# Tuning a minibinder against a Rhodobacterales thioredoxin-like protein

The target is a thioredoxin-like fold domain-containing protein from Rhodobacterales, possibly one domain of it: MEFLQKGQGDTLVEWFLEPTCPFSSKAFGKLDSLLDRSDGALTVRLWLHSQPWHLNSPLVTRCIIAAWAEHGAEAAWDTLGAVFAHRESYAFTDHAGGPNRAATPNDIIERIESHSRLSLAVAFDWPELADTVKAHTKYARQNGIHSSPSVLVNGFLREDIESGDSVDDWLTRIV

The starting design was an 81-residue minibinder: RRRRRFSRDRDAFLAELRELLRSMSESQLALLLDQLEWFEEFDDDGDGDFYFYFDDGGVVPISAGEFKEVVASVLAEKRRR

Computed backbone of the complex, before any changes:
Amino acid sequence: MEFLQKGQGDTLVEWFLEPTCPFSSKAFGKLDSLLDRSDGALTVRLWLHSQPWHLNSPLVTRCIIAAWAEHGAEAAWDTLGAVFAHRESYAFTDHAGGPNRAATPNDIIERIESHSRLSLAVAFDWPELADTVKAHTKYARQNGIHSSPSVLVNGFLREDIESGDSVDDWLTRIV
Amino acid sequence: RRRRRFSRDRDAFLAELRELLRSMSESQLALLLDQLEWFEEFDDDGDGDFYFYFDDGGVVPISAGEFKEVVASVLAEKRRR
């Protein structure tokens, strides 16, 4: 089962992020600092948890997986970062509103290509991408993940770790 | 910090959701429908309600099955035209 991962520490921290979610964006923005400040104690793993109440979520998630399939894991990590940095170019307001309602898949792909500086359109159509989307979704649901961002520390769901917390607070609670 | 409010009128919200889905592209609706089918396949305890949260603090719950039915209905309408 494929996943995105950084670090080689003994404590496994698994983040479930939805690419159009503002709170997932906030958590993602702190992950490199979390790793750097952990003094080698942590392994951070990312799972893409597409959620239907963010109506463009399936489309944006598939774009990130296309970058992963065509350009590799580092490109996927960078593409996710670019997507979060330009989140309002893809997301709906109030879950169902805003200017992105009528965007075609090509419109969204082109925006992500522009923001990530990667070509994604060919890989987006690869049928095997569905296997990765399903595997990530299944893993999240099997672990009782119903919202994003969510985090497991060594396999245990941690509701005391929130996107608004400081990195110091995260380290205190994890270690 | 936002306090949770009472749920909005559910029937009015579902009518608004249908209209918003009608404004979405056929391709986006197809991808969304496919994902909702996966959610139904993986959700074996039935507590997988989705929640629409609004900036004013309103909340509307919708089941995966109900959401799927609305999306499928709108997609079928668009494909018949």

The target's site includes a largely hydrophobic patch (Pro52, Trp53, Leu55, Pro58, Leu59), a helix bearing Val133, Lys134, Thr137, Lys138 and Arg141, and a loop running from Phe92 to Ala96. The binder's second helix supplied much of the starting interface.

Every structure here, and every gain, loss or tie, was computed rather than measured. All swaps were made in the binder and compared with the current lead, the best design up to that point.

## Trial 1: Leu17 to Val, Gln35 to Arg, Trp38 to Arg

Predicted affinity decreased, and the variant could not be placed reliably on the target. In the second helix, Gln35 had hydrogen-bonded to target Ser50, while Trp38 had rested against target Val133 and Lys134. Leu17 had no consistent contact. Arginine beside a lysine may have been repelled, but the swaps' effects could not be separated.

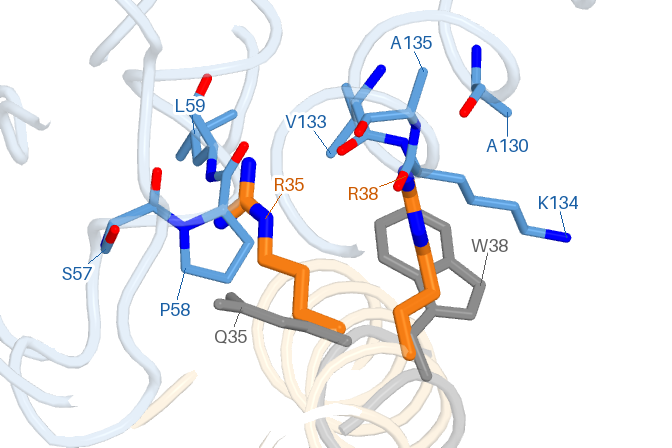
Gln35 to Arg and Trp38 to Arg, overlaid on the earlier pose near target Pro58, Val133 and Lys134, with old side chains gray, new ones orange and target residues blue. These views use one predicted model apiece and draw its polar contacts as dashes; the discussion ignores those that don't recur across predictions.

## Trial 2: Phe52 to Val

This swap was predicted to be tolerated, and the lead stood. From the binder's first strand, phenylalanine had reached target Trp53 and His95; the smaller valine kept only His95. An aromatic ring seemed dispensable here.

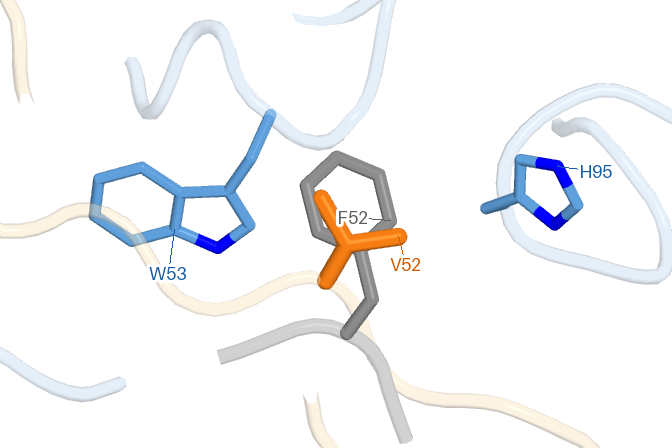
Phe52 to Val beside target Trp53 and His95.

## Trial 3: Tyr51 to Ile

Computed binding stayed about level, so the swap was not kept. This strand tyrosine had only grazed target Trp53 and His95, and isoleucine just brushed His95. There was probably little to lose.

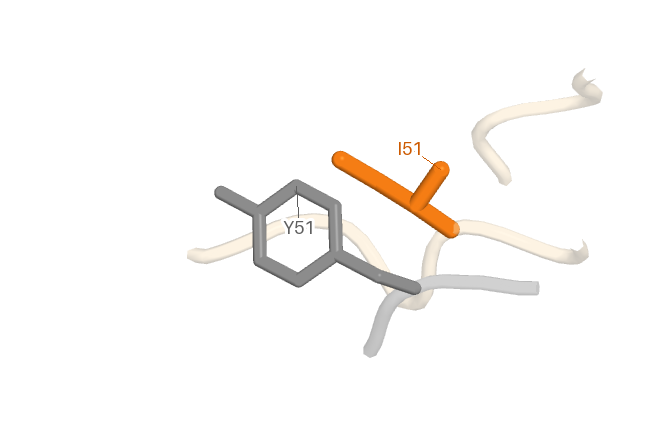
Tyr51 to Ile, with no target residue near enough to be drawn.

## Trial 4: Gln28 to Asp

The modelled interaction got weaker, with no dependable pose. Gln28, in the second helix, had hydrogen-bonded to target Asn56 and the backbone of target Ala103. Aspartate is shorter and lacks glutamine's donor group, so it plausibly could not maintain those bonds.

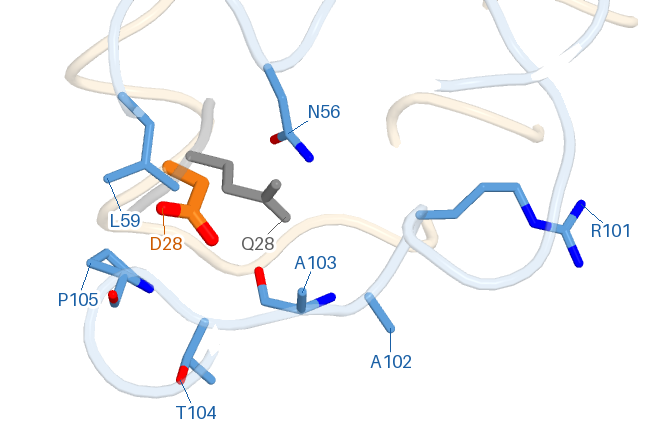
Gln28 to Asp, overlaid on the earlier pose near target Asn56 and Ala103.

## Trial 5: Leu36 to Met

Predicted affinity was essentially unchanged, and leucine stayed. Both side chains lay against target Pro52 from the second helix, suggesting that either flexible or branched hydrophobic groups could serve. Binder Asp45 gained a salt bridge to target Arg141 and a hydrogen bond to target His146, without evident benefit.

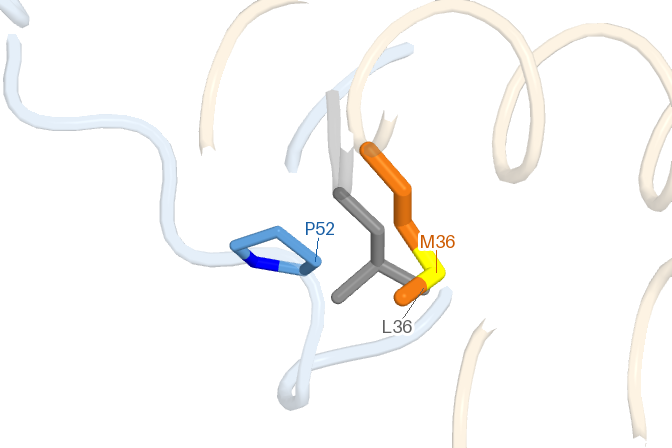
Leu36 to Met beside target Pro52.

## Trial 6: Leu31 to Trp, Phe42 to Gln, Phe52 to Asn

Together these were predicted to be damaging, leaving the binding mode uncertain. Leu31 had touched target Leu59, Phe42 had covered target Thr137, Lys138 and Arg141, and Phe52 had met target Trp53 and His95. Crowding from tryptophan or the loss of the phenylalanines' nonpolar surface could have been responsible.

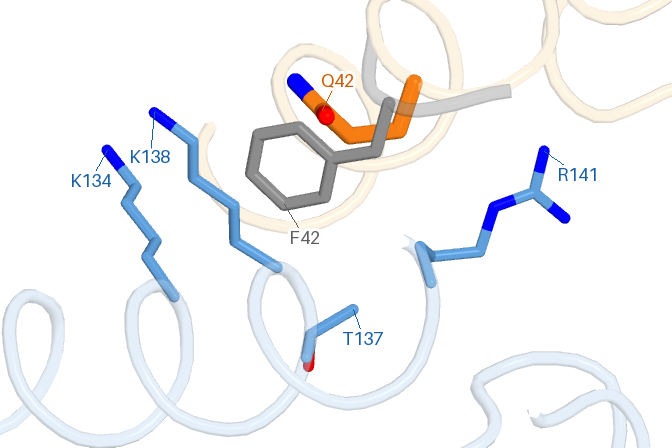
Phe42 to Gln among target Lys134, Thr137, Lys138 and Arg141.

## Trial 7: Trp38 to Glu

Computed binding went down, and no convincing complex emerged. Glutamate might have paired with target Lys134, but it gave up the broad ring that had covered that residue and target Val133. Lysine has a long hydrocarbon stem, and covering it apparently mattered more than matching its charge.

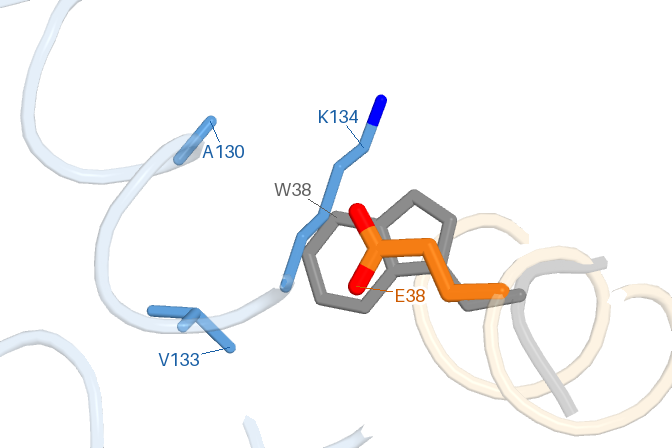
Trp38 to Glu, overlaid on the earlier pose near target Ala130, Val133 and Lys134.

## Trial 8: Gln28 to Thr, Trp38 to Glu, Asp55 to Leu

Predicted affinity was lower, and the pose was unreliable. Leucine removed the like-charge pairing between binder Asp55, in a loop, and target Asp94. However, threonine may have been too short for Gln28's hydrogen bonds, and Glu38 had already been unfavorable alone, so the leucine's own effect remained unknown.

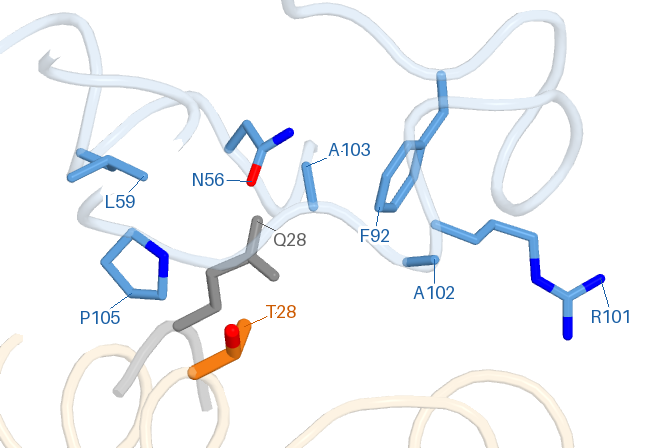
Gln28 to Thr near target Asn56, Ala103 and Pro105.

## Trial 9: Ser23 to Trp, Trp38 to Glu, Asp55 to Tyr

The modelled interaction weakened, and the binder's placement was unresolved. Ser23, in the first helix, had only skimmed target Arg101 and Ala102, and tyrosine removed the negative charge near target Asp94. Neither change made up for Glu38, which could have explained the decline by itself.

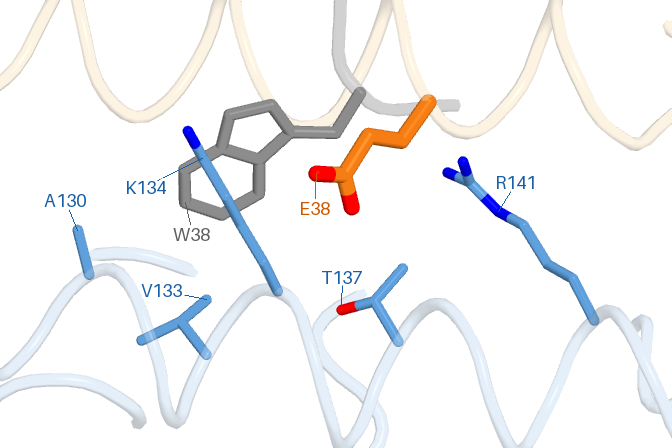
Trp38 to Glu near target Val133, Lys134 and Thr137.

## Trial 10: Leu32 to Ile

Predicted affinity increased greatly, and this variant became the current lead. Leucine had leaned on target Pro52 from the second helix, whereas isoleucine met target Leu55. Isoleucine is the same size but branches nearer the backbone, which may have seated the helix better on the hydrophobic patch. That shift alone did not clearly explain so large a gain.

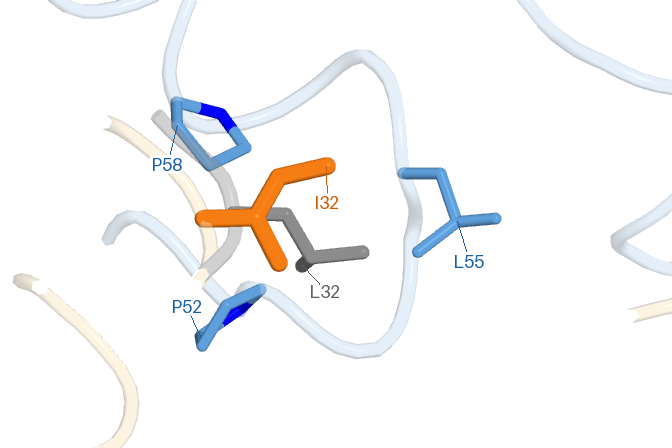
Leu32 to Ile among target Pro52, Leu55 and Pro58.

## Trial 11: Phe42 to His

Computed binding went down, so the Ile32 design remained the lead. Phenylalanine, at the end of the second helix, had spanned target Lys134, Thr137, Lys138 and Arg141; histidine hardly reached Arg141. Binder Trp38 also lost target Ala130 and Val133, although binder Asp34 gained a salt bridge to target Lys134. The smaller, more polar ring was probably a poor cover for those side chains' nonpolar parts.

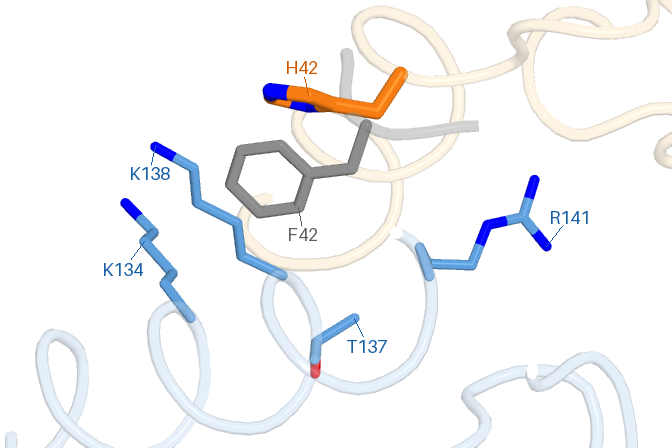
Phe42 to His among target Lys134, Thr137, Lys138 and Arg141.

## Trial 12: Leu17 to Ile, Leu21 to Glu, Asp55 to Lys

Predicted affinity was far lower, with no trustworthy pose. In the first helix, Leu21 had rested on target Leu55 and Leu17 had brushed it. Asp55 had made a backbone hydrogen bond to target Asp94 despite their like charges. Lysine offered a complementary charge there, but glutamate beside the hydrophobic patch may have cost more. No swap was tested alone.

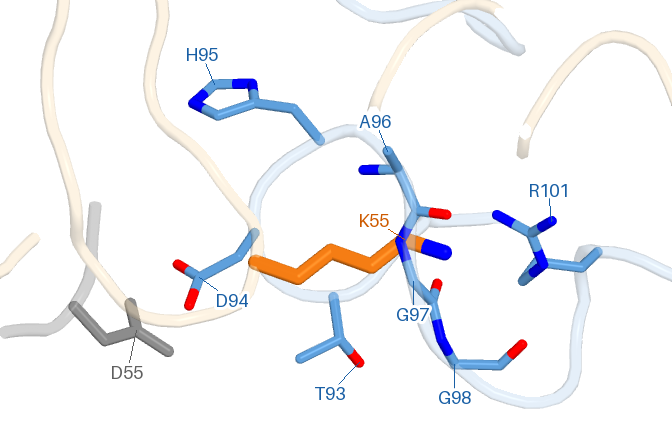
Asp55 to Lys, overlaid on the earlier pose near target Asp94 and His95.

## Trial 13: Leu20 to Lys

This swap was predicted to be damaging and was dropped. Leucine, in the first helix, had nestled among target Leu55, Phe92, Ala96 and Arg101. Lysine kept only Ala96, while forming a salt bridge with target Asp94 and a hydrogen bond to its backbone. Those polar bonds apparently did not repay the lost hydrophobic packing.

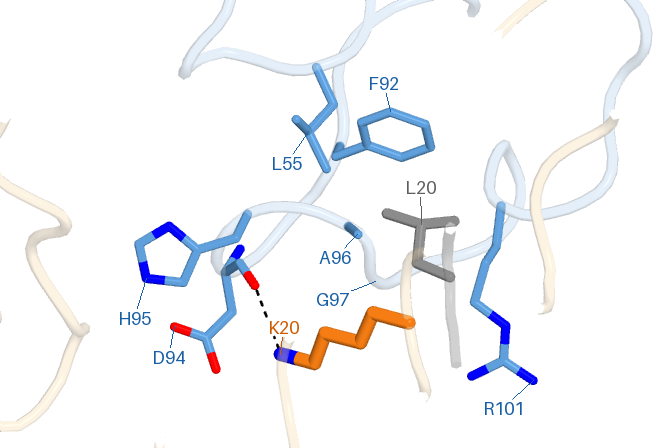
Leu20 to Lys near target Leu55, Phe92, Asp94, Ala96 and Arg101.

## Trial 14: Phe39 to Ala

The modelled interaction got stronger, and Ala39 joined Ile32 in the current lead. Phenylalanine had sat in the second helix between target Pro52, Trp53, Thr137 and Arg141, whereas alanine only grazed the last two. The contacts did not explain the gain, though the ring may have been too bulky for this space.

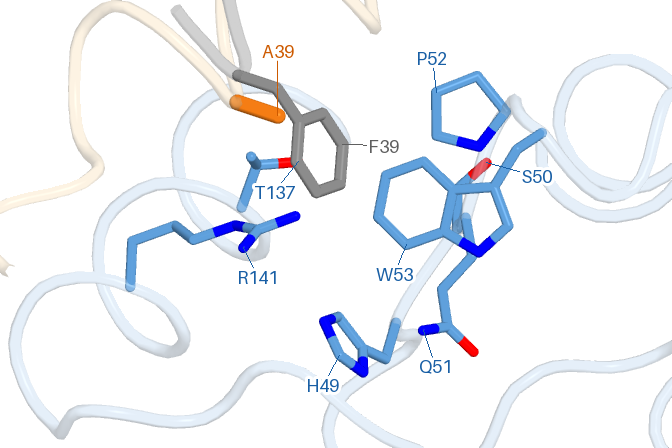
Phe39 to Ala among target Pro52, Trp53, Thr137 and Arg141.

## Trial 15: Trp38 to Tyr, Ala39 to Leu, Phe50 to Glu

This combination was predicted to be advantageous, and all three swaps were kept. Tyr38 preserved the aromatic cover on target Val133 and Lys134, trading Ala130 for Thr137. Leu39 restored packing against target Pro52, Trp53, Thr137 and Arg141, perhaps fitting more easily than phenylalanine, and its backbone hydrogen-bonded to Arg141. In a binder loop, Glu50 retained the contact with target Trp53 and added a salt bridge to Arg141.

Elsewhere, binder Gln35 gained a hydrogen bond to target Thr137, while binder Leu21 and Ile32 lost touch with target Leu55. No single swap could be credited.

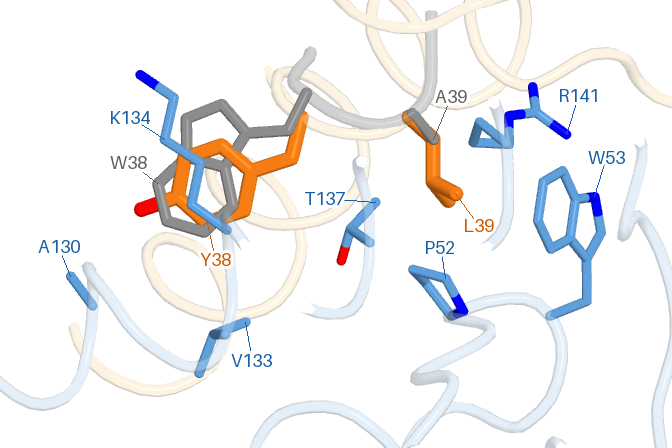
Trp38 to Tyr and Ala39 to Leu near target Pro52, Trp53, Val133, Lys134, Thr137 and Arg141.

## The final design

The best design overall came from trial 15: RRRRRFSRDRDAFLAELRELLRSMSESQLALILDQLEYLEEFDDDGDGDEYFYFDDGGVVPISAGEFKEVVASVLAEKRRR

It differed from the start by Leu32 to Ile, Trp38 to Tyr, Phe39 to Leu and Phe50 to Glu. Its predicted affinity was far higher, and its interface was modelled with confidence.

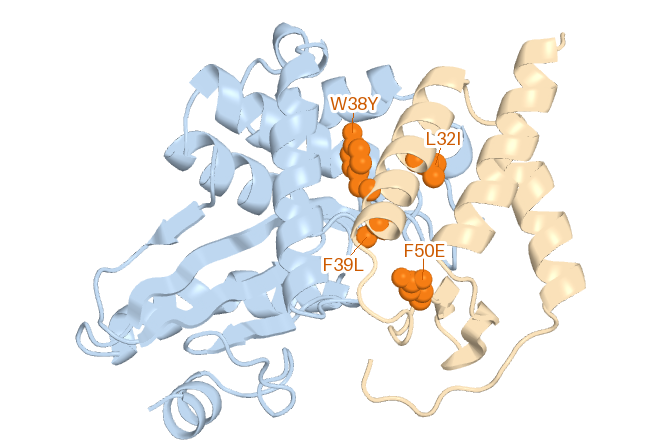
The final complex, with the target pale blue, the binder pale orange and side chains that differ from the start as orange spheres.

## What this target wants

The predictions favor a binder whose second helix covers the target's hydrophobic patch and neighboring helix with well-fitted side chains. That means isoleucine at binder position 32, an aromatic ring at 38 against target Val133 and Lys134, and phenylalanine at 42. Position 39 favors something smaller than phenylalanine. Outside that helix, Leu20 suits the pocket by target Leu55 and Phe92, while positions 51 and 52 accept aliphatic replacements.

The favored polar contacts come from binder Gln28, reaching target Asn56, and probably Gln35, reaching target Ser50 and Thr137. Acidic loop residues at binder positions 43 and 50 complement target Arg141, although neither was tested alone.

The predictions argue against aspartate at binder position 28, histidine at 42 and charged side chains at 20 or 38. Even next to an opposite charge, keeping hydrophobic packing is favored over trading it for a salt bridge.